User: The target is protein-L-isoaspartate(D-aspartate) O-methyltransferase from a Methanomassiliicoccales archaeon, and the binder is a 73-residue minibinder.
Target sequence: MDKPMGKLSFKMMAAMLRLFKRGPFMRQRLEFAGIREGHVVLDFGSGPGYFAALAAEIVGPHGKVYAADIQPLVTYYIERLKENRCLENLEAIVTDCDTSLPDESVDVVLLFDIIHMLEDPYRIISEMRRVLKNDGTLCMDVYHMDEGRAIRIIESVGFSKDGQLENTINFVKNIE
Starting binder sequence: HSDDEDEELERLRRRFFELVQRVDALAEEGKIDDAKDVLEEEVEEILDEFDGNYDARIRQMARIFLRLIDEAQ

Computed backbone of the complex, before any changes:
Amino acid sequence: MDKPMGKLSFKMMAAMLRLFKRGPFMRQRLEFAGIREGHVVLDFGSGPGYFAALAAEIVGPHGKVYAADIQPLVTYYIERLKENRCLENLEAIVTDCDTSLPDESVDVVLLFDIIHMLEDPYRIISEMRRVLKNDGTLCMDVYHMDEGRAIRIIESVGFSKDGQLENTINFVKNIE
Amino acid sequence: HSDDEDEELERLRRRFFELVQRVDALAEEGKIDDAKDVLEEEVEEILDEFDGNYDARIRQMARIFLRLIDEAQ
Repeated sequence: MDKPMGKLSFKMMAAMLRLFKRGPFMRQRLEFAGIREGHVVLDFGSGPGYFAALAAEIVGPHGKVYAADIQPLVTYYIERLKENRCLENLEAIVTDCDTSLPDESVDVVLLFDIIHMLEDPYRIISEMRRVLKNDGTLCMDVYHMDEGRAIRIIESVGFSKDGQLENTINFVKNIE
Repeated sequence: HSDDEDEELERLRRRFFELVQRVDALAEEGKIDDAKDVLEEEVEEILDEFDGNYDARIRQMARIFLRLIDEAQ
């Protein structure tokens, strides 16, 4: 198993993302993922949680967002975002795979900037498929690896590509 | 104009991402002084690469990174 990002790397990435983030661009990608008011969203590999916080604003008080990351610092960053933006519907999960969420409970799963870092992506994608509702969407962006390979990984675990915006790709579950 | 700025900001983000990876690798080996030296050298290269554009943001990020490296000790 590849080692998780260290505390220093995590903090430096969080600072970089905060200083260079593009709110309108991030909103466009979340809208493309199909996130709507009332939805339950899982942001797997959330980092400092900037996408997760914006998703929490979009889904509103009757929705819920889970920000999952293997790095325990995610809890600290999520608590700061909850306080600063008054978001009660945002929750951190510290995990390397098992979310402990119920089967078919999530409307949208986000896999942003994470697929290239996974030592066993099939195990992770299987957990995402388990928690995702049958009519839900898995939305991935692809950095630092071949896009075709990333698509094949997702599709090998019972998904079909449903649409694409630049490097951001939507998938739906193959229902058996 | 804003499309060109978006592309240039993405190139800048990628450059800093590469720097984070190098600095982290050295810090994980306990080579904190080397990590700071790499940071300072690469920041000068980044400033040159972007021809004076974004100087304030590049220098601000460098100061933040140096502080974080110090706090990691």
Every structure and every verdict on binding here is computed; no laboratory affinity measurement backs any of them. The first variant changes Val20 to Ile. Val20 sits on the binder's first helix and packs against the target's Ser9, Met12 and Met13. Assuming it were built, would it beat the starting design at binding the target?

Advisor: Most likely, yes; it is predicted to bind better, so Ile20 enters the working design. Ile20 keeps all three of Val20's neighbors and adds the target's Met16. The likely reason is size: a slightly larger greasy side chain covers more of a methionine-rich surface.

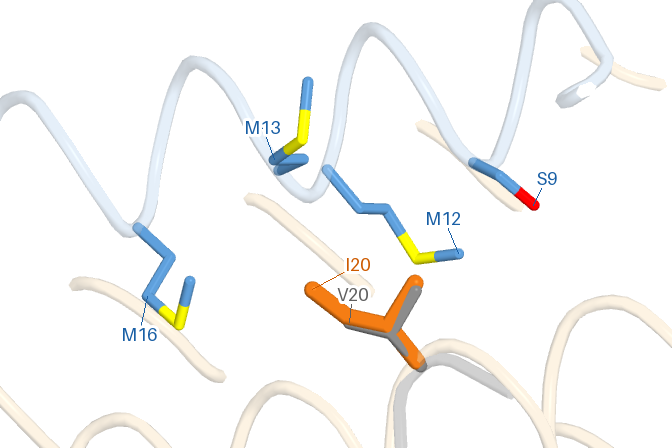
Val20 to Ile on the binder, with the old side chain in gray, the new one in orange and the target's Ser9, Met12, Met13 and Met16 in blue. These views use one predicted model apiece and draw its polar contacts as dashes; only those that persist from model to model count as bonds in the text.

User: Next, two substitutions together: Glu28 to Gln, near the end of helix 1, and Met61 to Trp on helix 3. Glu28 has no steady contact with the target, while Met61 packs on the target's Ala15, Met16, Leu19 and Phe20. Would ordering this pair give me a better binder than I have now?

Advisor: No, a worse binder is predicted, and the working design stays as it was. Trp61 keeps Met16, Leu19 and Phe20 but loses Ala15, and Gln28 only grazes the target's Gly6. Nearby, the binder's Leu12 and Phe16 both lose Phe20. Perhaps the bulky Trp disturbs the packing around Phe20, but the pair can't be separated here.

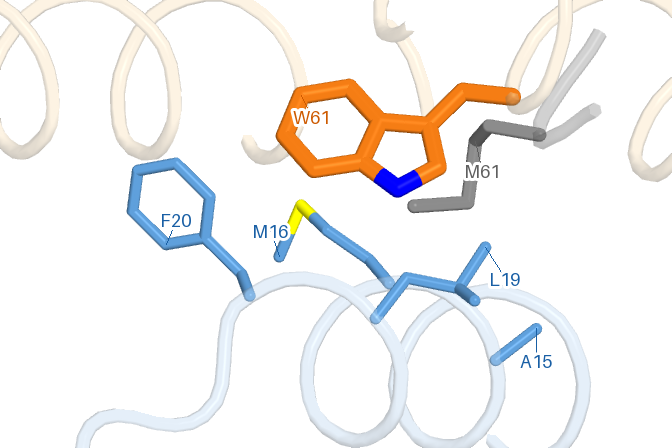
Met61 to Trp on the binder, with the target's Ala15, Met16, Leu19 and Phe20.

User: Take Glu28 alone, then, and change it to Ala. Would that be a gain or a loss for binding to the target?

Advisor: Neither one, by prediction; the two come out about even, and Glu28 stays. Ala28 has no steady contact with the target either, which fits the flat result. Removing this charge appears to matter little, though that doesn't test Gln28 itself.

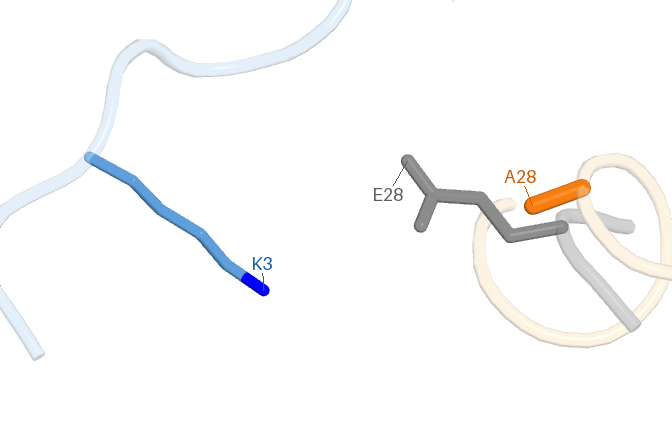
Glu28 to Ala on the binder, with the target's Lys3.

User: Now a variant with two new acids: Phe17 to Glu on helix 1 and Gln60 to Glu on helix 3. Phe17 packs on the target's His144, and Gln60 on its Leu19. What's the binding verdict?

Advisor: Indifferent: no real change is expected, and neither substitution is kept. Glu17 leaves His144, rests against Met16 and comes near the target's Asp113, a like charge. Glu60 still packs on Leu19. The contacts are mixed, and either both changes matter little or their effects cancel.

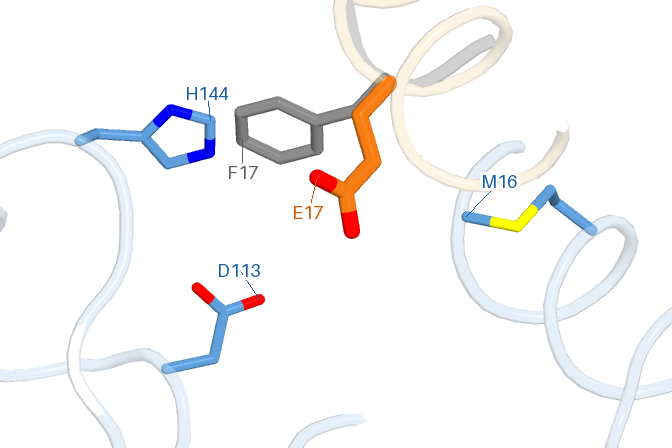
Phe17 to Glu on the binder, with the target's Met16, Asp113 and His144.

User: Back to position 20, where Ile now touches the target's Ser9, Met12, Met13 and Met16. This variant makes it Trp and also changes Gln60, which lies on Leu19, to Leu. Is it an improvement over the working design for binding the target?

Advisor: No, it's a step backward in the predictions, so Ile20 and Gln60 remain. Yet Trp20 holds all of Ile20's neighbors, adds the target's Met5 and hydrogen-bonds to Ser9, while Leu60 still packs on Leu19. The contacts don't explain the drop. They do show that a longer contact list need not mean stronger predicted binding.

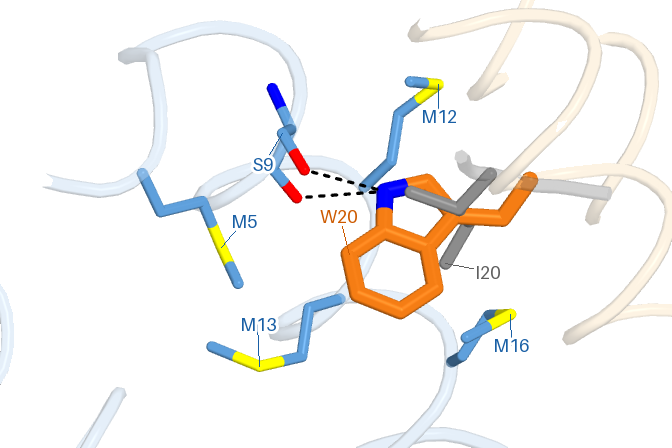
Ile20 to Trp on the binder, with the target's Met5, Ser9, Met12, Met13 and Met16.

User: Suppose Ile20 to Trp comes instead with Leu68 to Gln. Leu68 is on helix 3 and packs on the target's Lys11 and Met12. If that variant were built, would it beat the working design?

Advisor: Probably not; it is predicted to fall far short, and nothing is carried forward. This time Trp20 touches Leu8, Ser9 and Met12, giving up Met13 and Met16. Gln68 reaches Leu8 and Met12 but not Lys11, and the binder's Val23 and Asp24 lose their contacts with Met12 and Ser9. A polar Gln probably suits this greasy patch less well than Leu, though Trp20 may carry much of the blame.

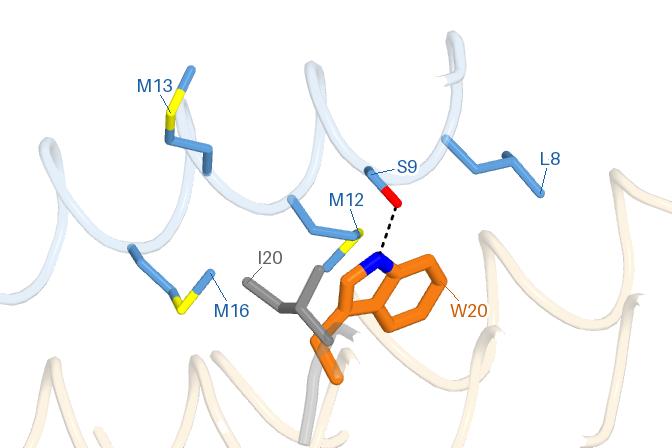
Ile20 to Trp on the binder, in the variant that also has Gln68, with the target's Leu8, Ser9, Met12, Met13 and Met16.

User: Two aromatic substitutions on helix 3 come next: Arg57 to Tyr and Leu68 to Phe. Arg57 packs on the target's Phe20, Leu68 on Lys11 and Met12. Would I get a better binder than the one I have?

Advisor: No, a worse one is predicted, and the working design is unchanged. Both newcomers keep the old neighbors, and the binder's Arg13 even gains a salt bridge with the target's Asp113. Against that, Met61 loses Phe20. Crowding by the added ring at 57 is one possible reason, but this pair doesn't show which substitution hurts.

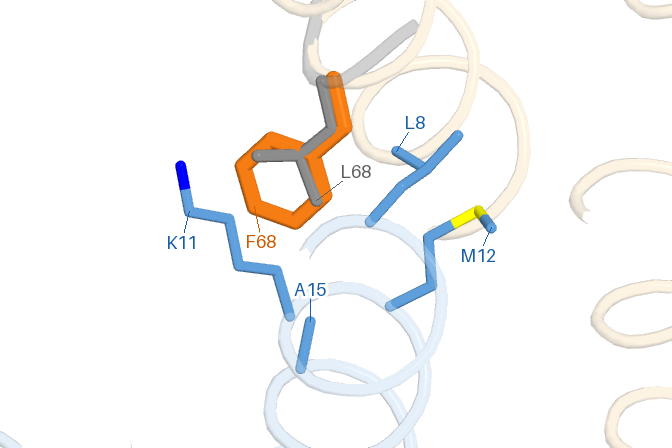
Leu68 to Phe on the binder, with the target's Leu8, Lys11, Met12 and Ala15.

User: Try Trp at two places: Phe17, which touches the target's His144, and Arg57, which lies on Phe20. Gain or loss for binding?

Advisor: A loss, according to the predictions, and both originals stay. Trp17 swaps His144 for Met5 and Met13, and Trp57 adds Leu19 while keeping Phe20. Around them, the binder's Phe16 and Met61 let go of Phe20, and Ile20 lets go of Met13. Big aromatic side chains may be displacing neighbors that already fit, though the two can't be told apart.

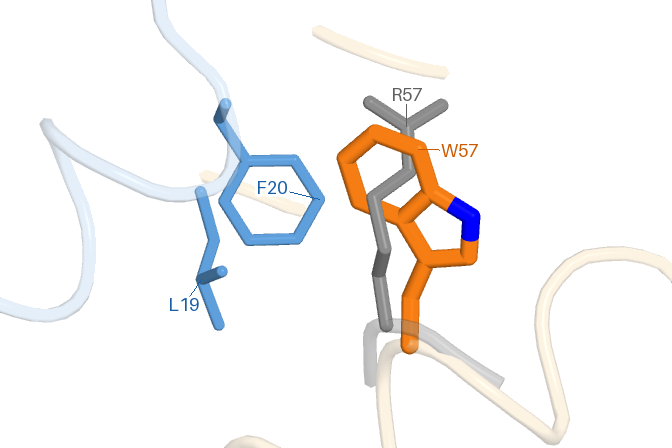
Arg57 to Trp on the binder, with the target's Leu19 and Phe20.

User: Then isolate position 57: Arg57 to Tyr, with nothing else changed. What's the binding verdict?

Advisor: Unfavorable: weaker binding is predicted, so Arg57 stays. Tyr57 packs on Leu19 and Phe20 and hydrogen-bonds to the backbone of Met16, but Met61 again loses Phe20. So Tyr57 is enough by itself to lower the prediction, which leaves Phe68 in the earlier pair without a clear verdict. Met61 loses Phe20 in every variant with an aromatic at 57, which fits the idea of crowding.

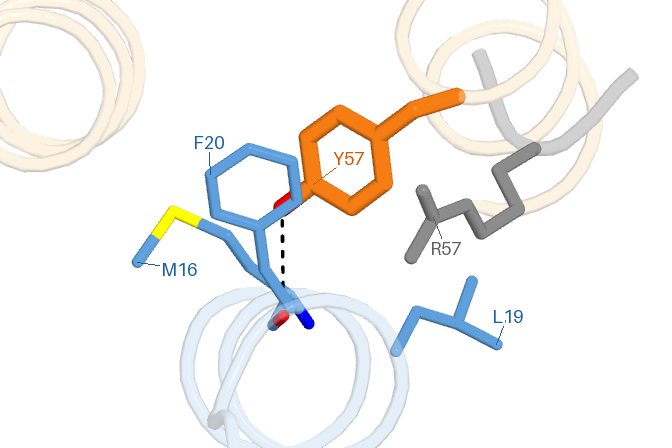
Arg57 to Tyr on the binder, with the target's Met16, Leu19 and Phe20.

User: The next variant changes Asp24 to Asn on helix 1 and Ile69 to Ala on helix 3. Asp24 packs on the target's Ser9, and Ile69 makes only slight contact with Leu8. Is it an improvement over the working design?

Advisor: No, it's a predicted step backward, and neither change is kept. Asn24 hydrogen-bonds to Ser9 and to the backbone of Gly6, while Ala69 still just grazes Leu8. The new hydrogen bonds evidently don't rescue it. The smaller Ala, the lost charge at 24 or both could be responsible.

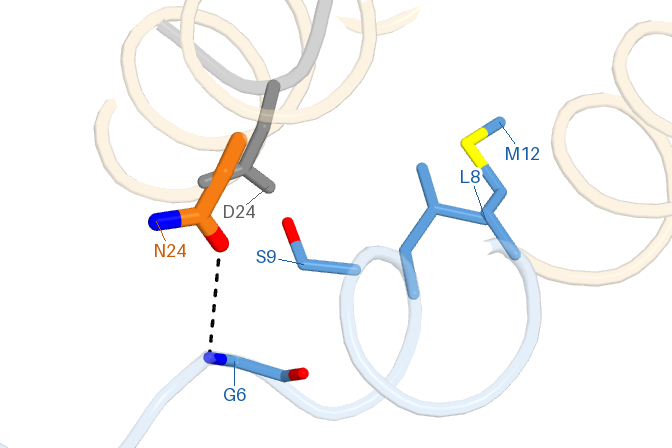
Asp24 to Asn on the binder, with the target's Gly6, Leu8, Ser9 and Met12.

User: What about two neighboring arginines on helix 1: Arg13 to Trp and Arg14 to Leu? Arg13 packs on the target's Phe20, close to the like-charged Arg22, and Arg14 brushes His144. Assuming this were built, would it beat the working design?

Advisor: Probably not; it is expected to be far worse, so both arginines stay. Trp13 packs on Met16, Leu17, Phe20 and Tyr50, but Leu14 has no steady contact. The gain in greasy contact doesn't account for so large a drop, and the pair doesn't show which substitution causes it.

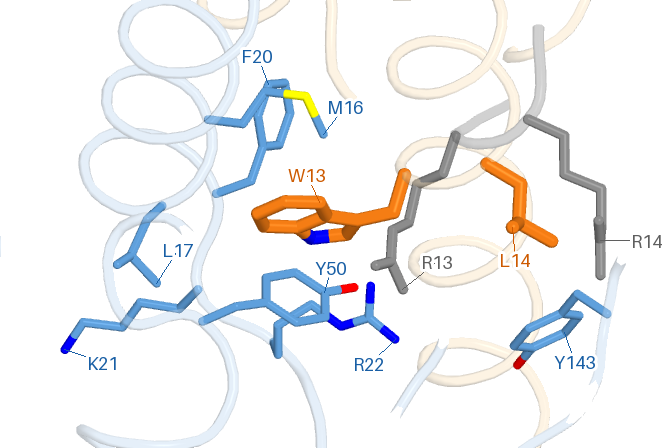
Arg13 to Trp and Arg14 to Leu on the binder, with the target's Met16, Leu17, Phe20, Lys21, Arg22, Tyr50 and Tyr143.

User: Still on helix 1, this variant combines Glu10 to Arg with Ala27 to Val. Glu10 forms a salt bridge with the target's Arg22, and Ala27 barely meets Leu8. Would ordering it give me a better binder?

Advisor: Yes, a better binder is predicted, and the working design now carries Arg10 and Val27 along with Ile20. Val27 packs properly on Leu8, as a larger greasy side chain might. Arg10 gives up the salt bridge and lies against Arg22, a like charge, which looks unfavorable on its own. The benefit belongs to the pair, since neither was tried alone.

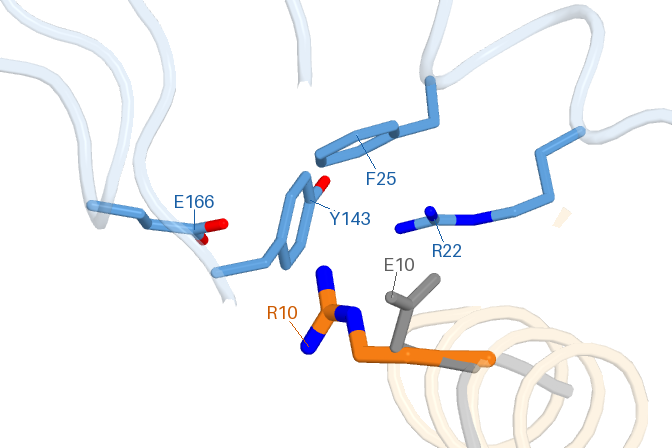
Glu10 to Arg on the binder, with the target's Arg22, Phe25, Tyr143 and Glu166.

User: On that new background, change Arg13 to Lys and Met61 to Val. Arg13 now packs on the target's Met16, Phe20 and Arg22 and hydrogen-bonds to the backbone of Phe20; Met61 packs on Ala15, Met16, Leu19 and Phe20. Gain or loss?

Advisor: A gain, by prediction, and both substitutions join the working design. Lys13 keeps Met16 and Phe20 but drops the hydrogen bond and the contact with Arg22. Val61 gives up only Ala15, which the binder's Ile64 now covers. Less crowding of positive charge around Arg22 may help, but the two changes share the credit.

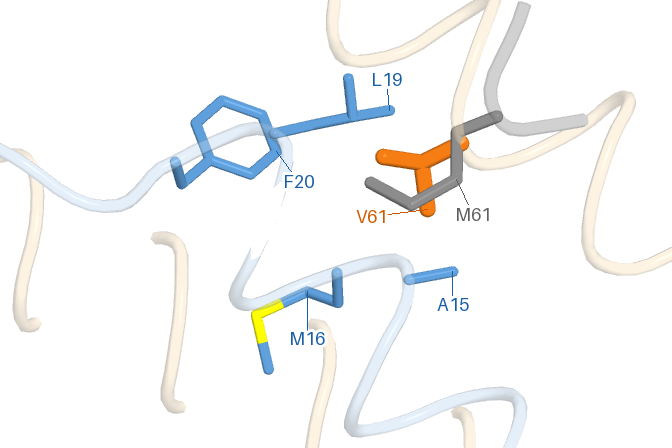
Met61 to Val on the binder, with the target's Ala15, Met16, Leu19 and Phe20.

User: Test Ile20 to Trp once more, this time alone. In the present working design, Ile20 packs on the target's Ser9, Met12 and Met13. What's the verdict?

Advisor: Unfavorable: much weaker binding is predicted, and Ile20 stays. Trp20 keeps those neighbors and adds Met16, but elsewhere the binder's Tyr54 loses Phe20, Ala72 loses Leu8, and Arg57 loses its hydrogen bond to the backbone of Leu19. Trp is probably too large here. With no partner to blame, the fault lies with Trp itself, at least on this background.

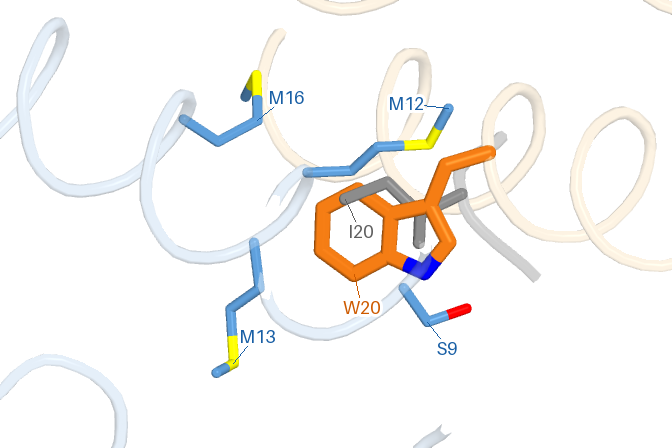
Ile20 to Trp on the binder, alone, with the target's Ser9, Met12, Met13 and Met16.

User: And Ser2 to Glu, at the start of helix 1, where Ser2 has no steady contact with the target? Is that an improvement?

Advisor: No, it's predicted to be on par, and Ser2 is kept. Glu2 doesn't make steady contact either, which fits the result, although the binder's Asp6 loses its packing on the target's Phe25.

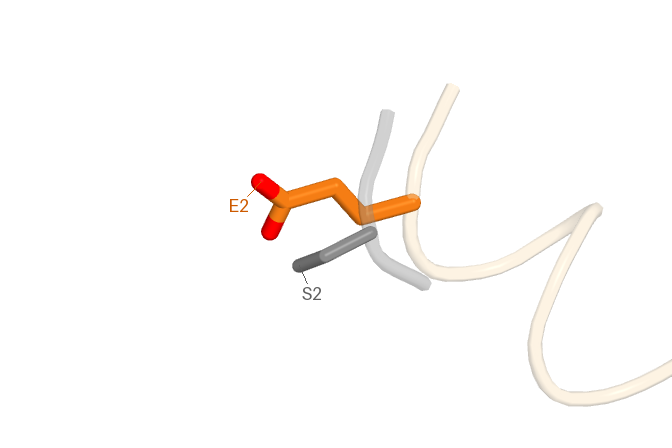
Ser2 to Glu on the binder, with no target residue close enough to be drawn.

User: Which design is the overall best, then?

Advisor: The one carrying Ile20, Arg10, Val27, Lys13 and Val61, predicted to bind far better than the start. In its modelled complex, Arg10 forms a salt bridge with the target's Glu166 and packs on Tyr143, while Asp6 pairs with Arg22.
Final binder sequence: HSDDEDEELRRLKRRFFELIQRVDALVEEGKIDDAKDVLEEEVEEILDEFDGNYDARIRQVARIFLRLIDEAQ

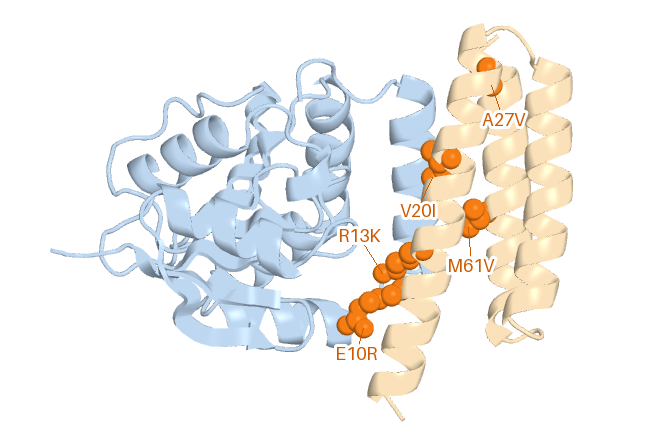
The whole final complex, with the target in pale blue, the binder in pale orange and the side chains that differ from the start as orange spheres.

User: So what does this target want from a binder?

Advisor: The predictions favor two helices that lay medium-sized greasy side chains over the target's Leu8, Met12, Met16, Leu19 and Phe20. On helix 1, Leu12, Phe16, Ile20, Val23 and Val27 do this; on helix 3, Val61, Ile64, Phe65 and Leu68 do. Position 20 gives the clearest lesson: Ile is favored over Val, while Trp fares worse in every variant that has it, including alone.

At 57, keep Arg, which packs on Phe20; Tyr alone is predicted to weaken binding, and Trp did no better in a pair. At 61, Val is favored alongside Lys13, whereas Trp came out worse alongside Gln28. Leu68 is a sensible choice, but Gln and Phe were tried there only with harmful partners.

Around the edge, charge should suit its surroundings: Asp6 near Arg22, Arg10 near Glu166, and Lys at 13, where Trp, paired with Leu14, was far worse. Asp24 meets Ser9 and is best left alone, though its Asn variant also changed Ile69. Positions 2 and 28 seem to offer little. Above all, avoid forcing large aromatics into packing that already fits, and don't take extra contacts or hydrogen bonds as proof of a better binder.